Biochemist: The target is the NIF system FeS cluster assembly NifU N-terminal domain-containing protein from Bacteria candidate phyla.

Target sequence: MMDLYAENIMDHYKNPRFKGSLSKKSVSVTQKEANHSCGDIMEIDLEIHDENLKNIAWRGEGCAISQSAMSILLEEIKNLPVSEILKLKKEDTYKMLGVPISARRSKCATLSLLTLKNAILKYQNKNLLHFVDILE

Starting minibinder: SIDEKLKELKEALAKRTEEGLLRAFEIVEEMERELPEYKVVIRIARRIVEKLRRILRREGIVNF

Modelled complex:
Amino acid sequence: MMDLYAENIMDHYKNPRFKGSLSKKSVSVTQKEANHSCGDIMEIDLEIHDENLKNIAWRGEGCAISQSAMSILLEEIKNLPVSEILKLKKEDTYKMLGVPISARRSKCATLSLLTLKNAILKYQNKNLLHFVDILE
Amino acid sequence: SIDEKLKELKEALAKRTEEGLLRAFEIVEEMERELPEYKVVIRIARRIVEKLRRILRREGIVNF
């Protein structure tokens, strides 16, 4: 019998939340990130008003871990101020997934966080992160 | 620690019993009170516990 965290991953993989695109008139920022090791790609549109996310949409291709991590992450952070979102760490992502993440799968698990943070940082005209900044 | 609480939570959830579910809700409440810096992680844990409650209610194991 699959544990409930694994079932949650499968639910979010099969029924991704916020998947799509925002209208060009409402988009504040678009950011694309890739995990070139496995070919996973993610792109996110954010509509940001002051410190808050008004709308979110994302799209991409990838493994169940990368897709579900984005869906799970966005469902919980959509009502947080961007300053709180920027404080999230890779360990939070692993805890949200709730299944063992090998070192080999660490980029799959954190591509969502990298994409989200870099979208916010791009909007703020700040330096963007790389995987090394999240994983080390 | 958050890791200790999450381990206890998973053990409680794995029982798939009324006792396990009630313990799971207690653990989430303890995390909310004692570890508020993990708000996002705890909110996801609460959704997981609620999913188990719905499953057990549908199976007739709990009535709430």

Structural biologist: Every gain, loss or tie described here, like every structure, is computed rather than measured.

Biochemist: How does the double mutant V40W/R47Y fare?

Structural biologist: It ranks far worse than the start. In the binder's third helix, Val40 originally rests against target Glu76, Ile77, Leu88 and Met96, while Arg47 forms salt bridges with target Glu75 and Glu76. The mutant has no reliable pose. Crowding and lost charge pairing are both plausible, but this mutant cannot separate them.

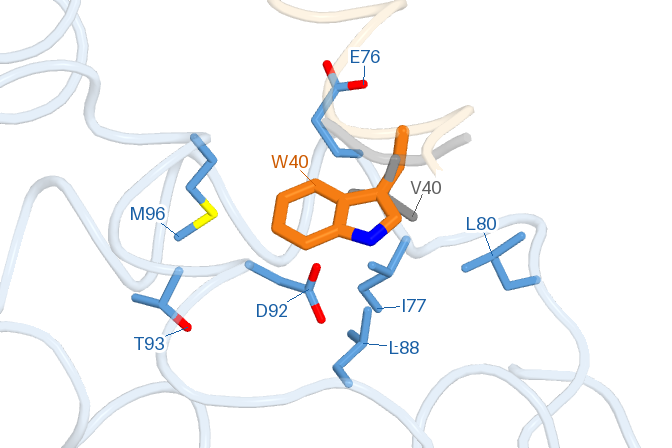
V40W near target Glu76, Ile77, Leu88 and Met96, with the old side chain gray, the new one orange and target residues blue. Only one of the repeated predictions is pictured each time, with dashes for its possible hydrogen bonds; the discussion ignores those that don't recur across predictions.

Biochemist: What about V40Y alone?

Structural biologist: It comes out far behind in the prediction, and cannot be placed confidently on the target. Tyrosine is probably too bulky for the largely hydrophobic patch that valine occupies.

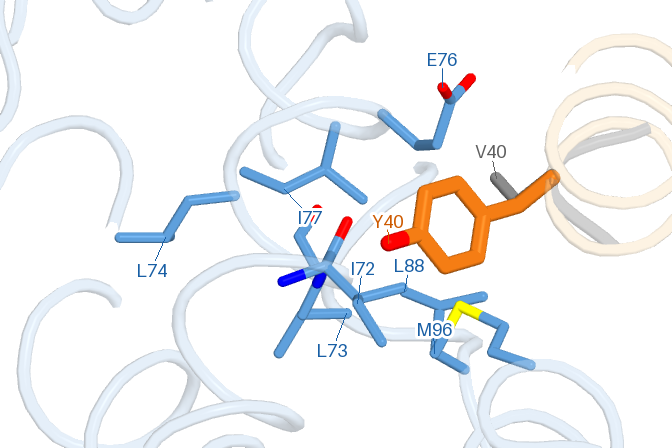
V40Y laid onto the earlier design's pose, near target Ile72, Glu76, Ile77, Leu88 and Met96.

Biochemist: And K10I, in the first helix?

Structural biologist: That ranks far worse. Binder Lys10 lies against target Tyr5 and Gly98 and hydrogen-bonds to the Gly98 backbone. Isoleucine keeps only Tyr5, and binder Arg47 loses its packing against target Glu76. Lysine's reach and polar tip seem to matter here.

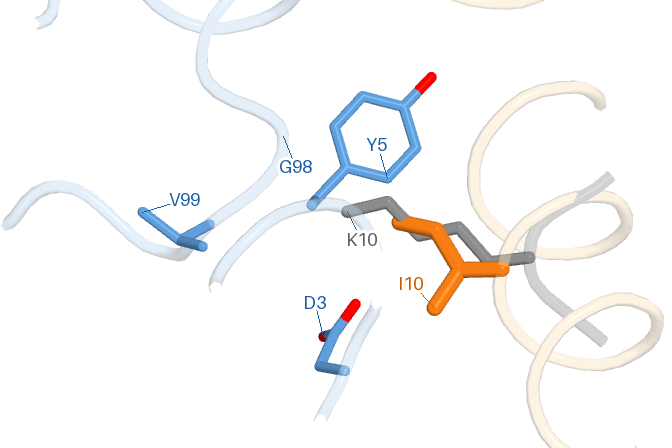
K10I beside target Tyr5 and Gly98.

Biochemist: What does L13E do, further along that helix?

Structural biologist: The mutant ranks worse. Glutamate touches target Leu4 just as leucine does, but a charged group is presumably a poorer partner for that hydrophobic side chain. Binder Arg47 again stops packing against target Glu76.

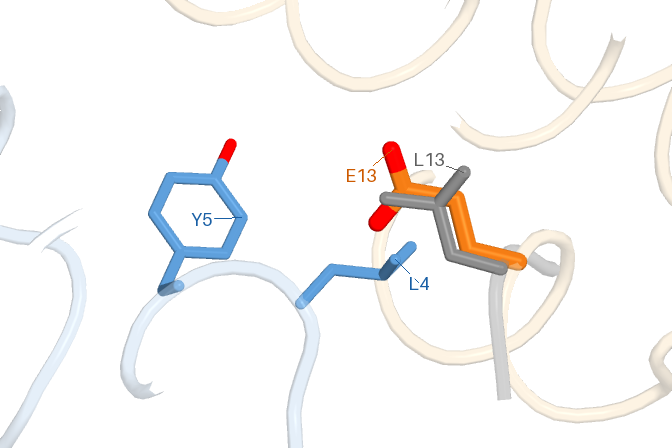
L13E beside target Leu4 and Tyr5.

Biochemist: How does V40E compare with the start?

Structural biologist: It comes out far behind, with no dependable pose. The likely cost is burying a carboxylate where valine meets the nonpolar target residues Ile77, Leu88 and Met96, close to the acidic Glu76.

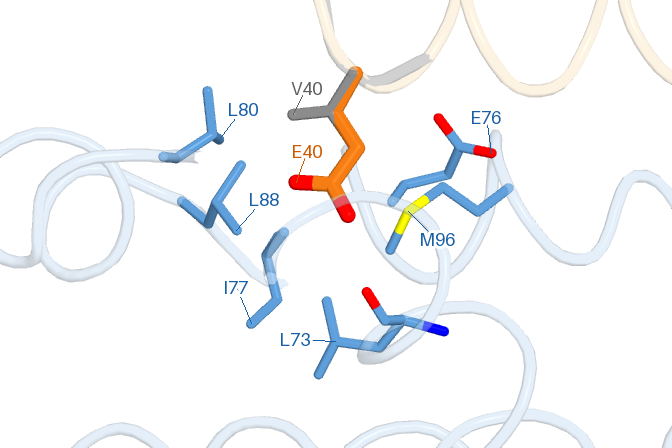
V40E laid onto the earlier design's pose, near target Glu76, Ile77, Leu88 and Met96.

Biochemist: What happens with A45F, in the third helix?

Structural biologist: It ranks far worse. Binder Ala45 only grazes target Tyr5, and with phenylalanine the placement of the binder becomes uncertain. A rigid ring may be hard to accommodate there.

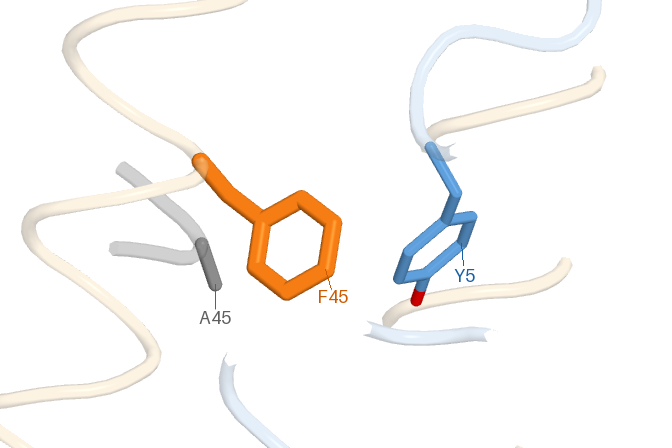
A45F beside target Tyr5.

Biochemist: And A45Y?

Structural biologist: This one ranks worse than the start, though by less. Tyrosine makes fuller contact with target Tyr5 and hydrogen-bonds to the backbone of target Lys95, while binder Ile48 loses target Asn8. The hydroxyl may partly offset the cost of the ring.

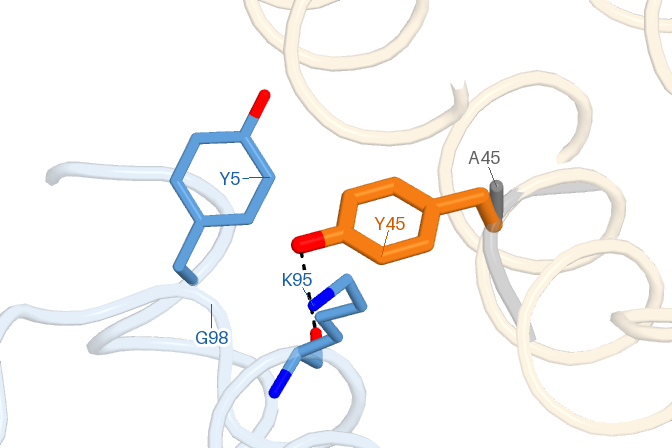
A45Y with target Tyr5, Lys95 and Gly98.

Biochemist: Where does the loop substitution R16V land?

Structural biologist: Far behind in the prediction. Binder Arg16 lies against target Met1 and Leu4, hydrogen-bonds to the Met2 backbone and forms a salt bridge with Glu7. The mutant yields no trustworthy pose, plausibly because a short, uncharged valine cannot hold the target's N-terminal end in that way.

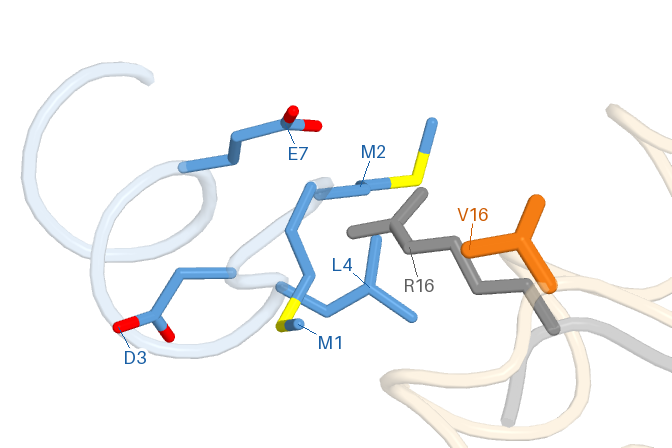
R16V near target Met1, Met2, Leu4 and Glu7.

Biochemist: What about A45Q?

Structural biologist: It ranks better and becomes the best design so far. Where alanine hardly reaches target Tyr5, glutamine packs against it and hydrogen-bonds to both it and the backbone of target Lys95. A flexible amide apparently satisfies these polar partners without the bulk of a ring.

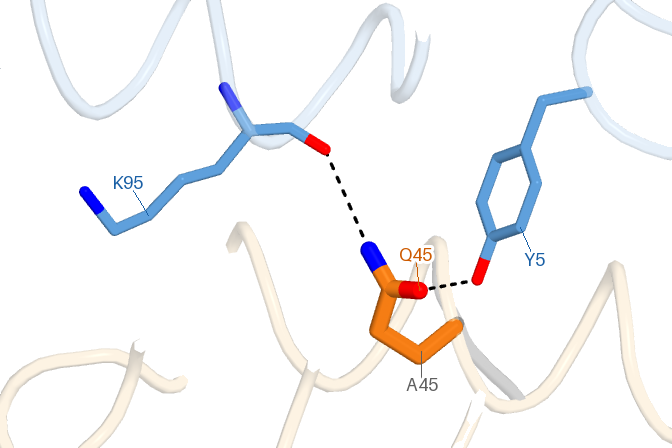
A45Q with target Tyr5 and Lys95.

Biochemist: On top of A45Q, how does V40I/K51F do?

Structural biologist: It comes out ahead, and both substitutions are carried forward. In the A45Q design, binder Val40 touches target Leu88 and Met96; isoleucine touches Ile77, Leu80 and Leu88. Further along the helix, binder Lys51 only brushes target Leu4, Glu7 and Asn8, whereas phenylalanine lies against these and Asp11. Binder Arg43 gains packing with target Glu76, while binder Ile48 loses target Asn8. Fuller packing may explain the gain, but neither substitution can be credited alone.

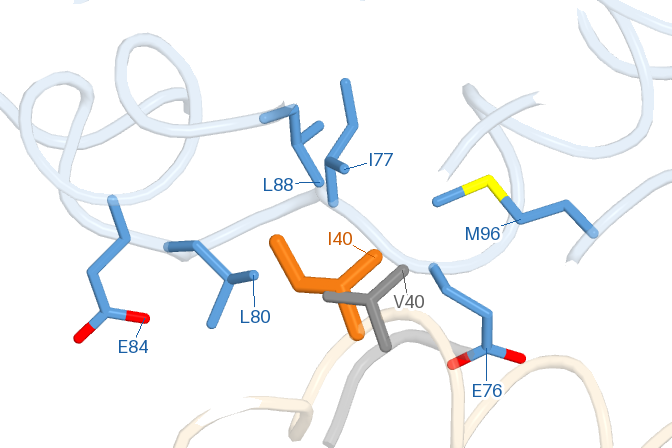
V40I among target Ile77, Leu80, Leu88 and Met96.

Biochemist: What is the effect of V41Y, also in the third helix?

Structural biologist: It ranks far worse than the best design so far. Binder Val41 sits against target Asp92 and Lys95, and tyrosine keeps only Lys95. Binder Ile48 regains target Asn8, but binder Ile2 and Leu6 lose target Lys95, and binder Ile40 loses target Ile77. The ring seems to unsettle the surrounding interface.

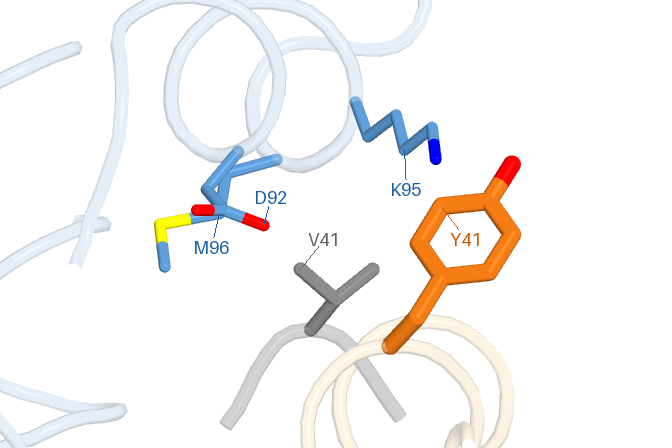
V41Y near target Asp92, Lys95 and Met96.

Biochemist: And K5L/L9A, in the first helix?

Structural biologist: That pair falls far behind in the prediction. Binder position 5 has no lasting target contact either way, and alanine gives up Leu9's faint touch on target Tyr5. Binder Ile2, Leu13 and Ile40 lose target Lys95, Tyr5 and Ile77 respectively, although binder Ile48 regains target Asn8. The substituted residues' own contacts don't explain so large a drop.

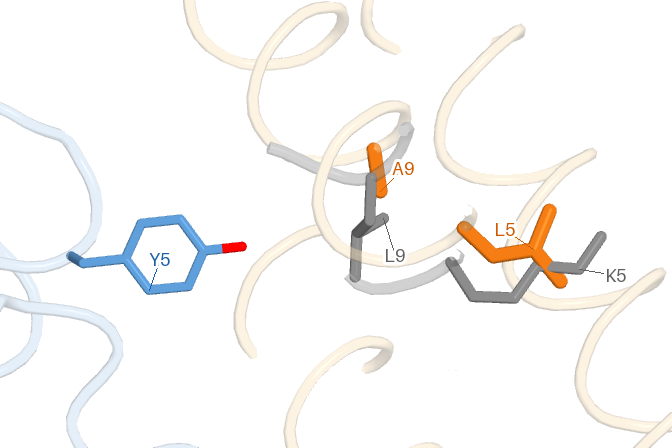
K5L/L9A with target Tyr5.

Biochemist: How does K39R/I40E fare?

Structural biologist: It ranks far worse, and no reliable pose emerges. Binder Lys39 only skims target Leu80, while binder Ile40 sits among target Ile77, Leu80 and Leu88. Glutamate is the likelier cause, given V40E, but the arginine's effect is not isolated.

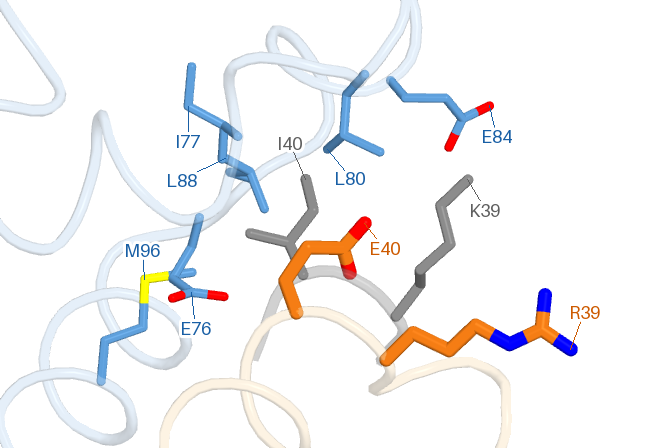
K39R/I40E near target Ile77, Leu80, Glu84 and Leu88.

Biochemist: What does I44H do, in the same helix?

Structural biologist: It comes out ahead and joins the best design so far. Histidine keeps isoleucine's contacts with target Ile72, Glu76 and Met96, and adds hydrogen bonds to Asn8, Glu76 and the Met96 backbone. Binder Ile48 also recovers target Asn8. This partly polar site appears to suit a ring that can both pack and hydrogen-bond.

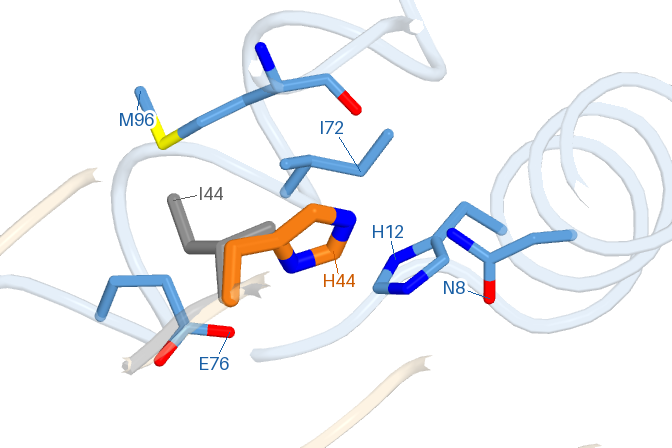
I44H among target Asn8, Ile72, Glu76 and Met96.

Biochemist: With that in place, what about V41G?

Structural biologist: The mutant ranks worse. Glycine gives up valine's contacts with target Asp92 and Lys95. Binder Ile40 also loses target Ile77 and Leu88, and binder Lys39 loses a salt bridge to target Glu84. A new bridge from binder Arg43 to target Glu76 apparently cannot make up for this.

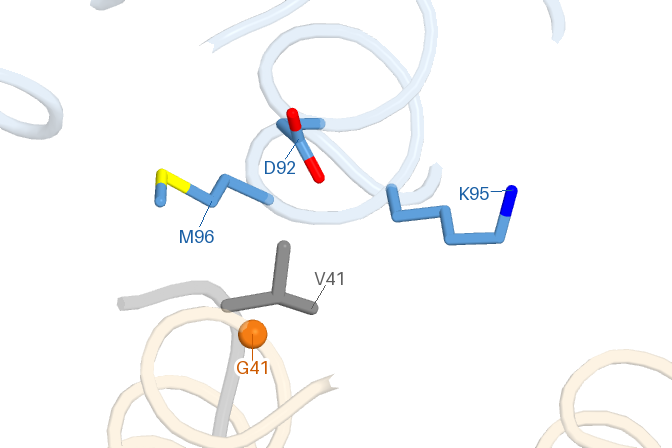
V41G near target Asp92, Lys95 and Met96.

Biochemist: And D3A, in the first helix?

Structural biologist: It ranks about the same and is not kept. Alanine removes the salt bridge between binder Asp3 and target Lys95, which suggests that this pairing contributes little.

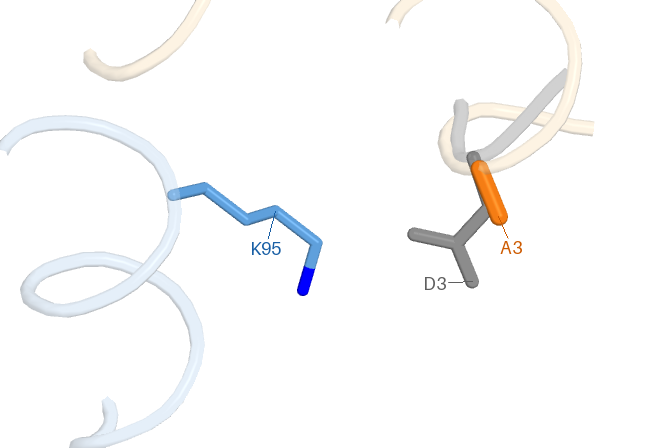
D3A beside target Lys95.

Biochemist: How about Y38W, in the loop before the third helix?

Structural biologist: It comes out roughly level, so tyrosine stays. Binder Tyr38 hardly meets target Asp92, while tryptophan leans on target Lys95, with no evident benefit from the added contact.

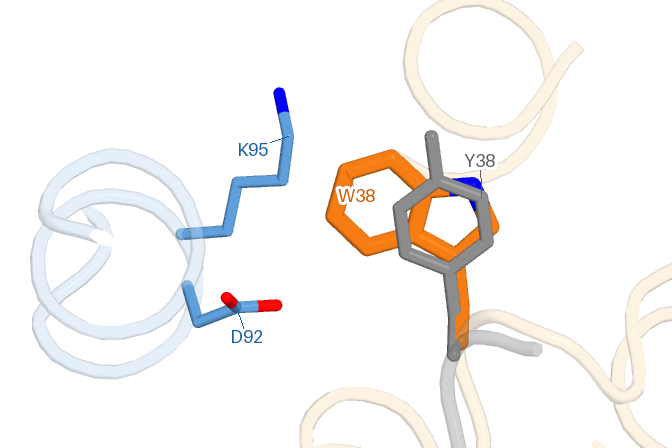
Y38W near target Asp92 and Lys95.

Biochemist: What happens with H44S/F51R?

Structural biologist: The ranking is essentially unchanged, and the pair is not adopted. Serine still touches target Glu76 and Met96 but loses Ile72 and histidine's hydrogen bonds. Arginine keeps phenylalanine's contact with target Leu4, drops Glu7, hydrogen-bonds to Asn8 and forms a salt bridge with Asp11, though near the like charge of target Arg17. Binder Arg16 also picks up target Leu4. Gains and losses may cancel.

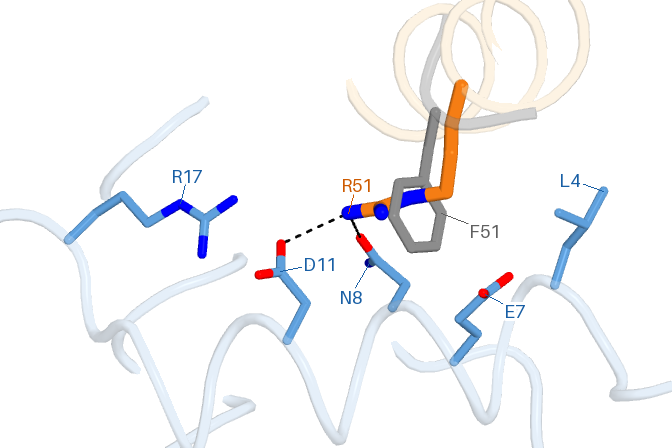
F51R with target Leu4, Glu7, Asn8, Asp11 and Arg17.

Biochemist: And L6W, in the first helix?

Structural biologist: It comes out behind. Tryptophan keeps leucine's contact with target Lys95, adds Gly98 and hydrogen-bonds to Tyr5. However, binder Lys10 loses its hydrogen bond to the target Gly98 backbone, and binder Ile40 loses target Met96. The new contacts may displace more useful ones.

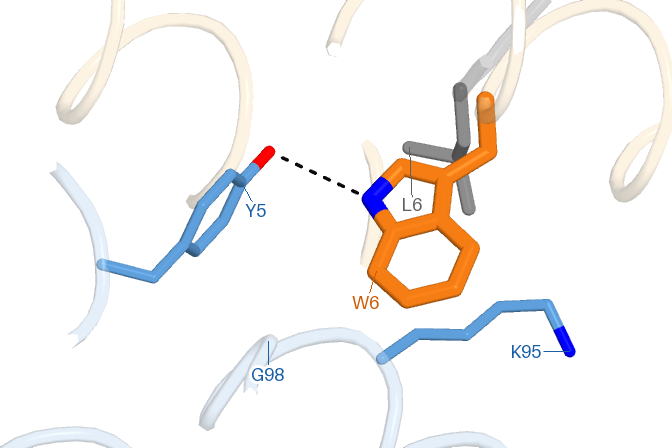
L6W with target Tyr5, Lys95 and Gly98.

Biochemist: Which design is best overall?

Structural biologist: The one carrying V40I/I44H/A45Q/K51F. It ranks far better than the start, and its interface is predicted with confidence.

Final sequence: SIDEKLKELKEALAKRTEEGLLRAFEIVEEMERELPEYKIVIRHQRRIVEFLRRILRREGIVNF

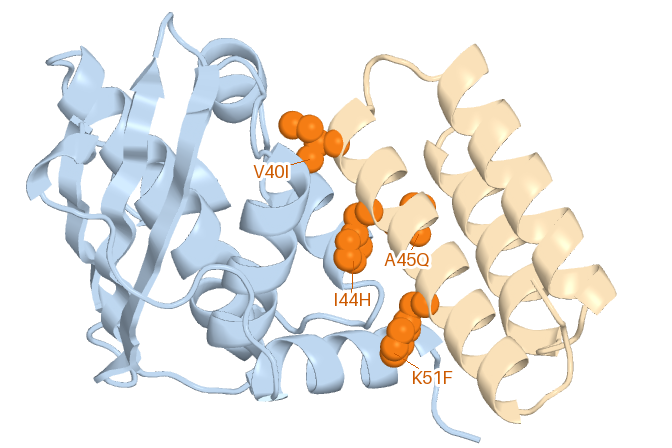
The final complex, with the target pale blue, the binder pale orange and the side chains that differ from the start as orange spheres.

Biochemist: So what does this target want from a binder?

Structural biologist: The predictions favor a third helix that combines snug packing with hydrogen bonds. That means a branched aliphatic residue at binder position 40, facing target Ile77, Leu88 and Met96, and valine at 41. Histidine at 44 and glutamine at 45 pack while reaching polar partners on the target, including its backbone. Phenylalanine at 51 and arginine at 47 fit the modelled interface, though neither position is varied alone.

Elsewhere on the binder, they favor keeping Leu6 against target Lys95, Lys10 at the target Gly98 backbone, hydrophobic Leu13 against target Leu4, and Arg16 at the target's N-terminal end. They disfavor aromatic rings at binder positions 6, 40, 41 and 45, negative charge at 13 or 40, and glycine at 41. An added contact is best judged together with whatever it displaces.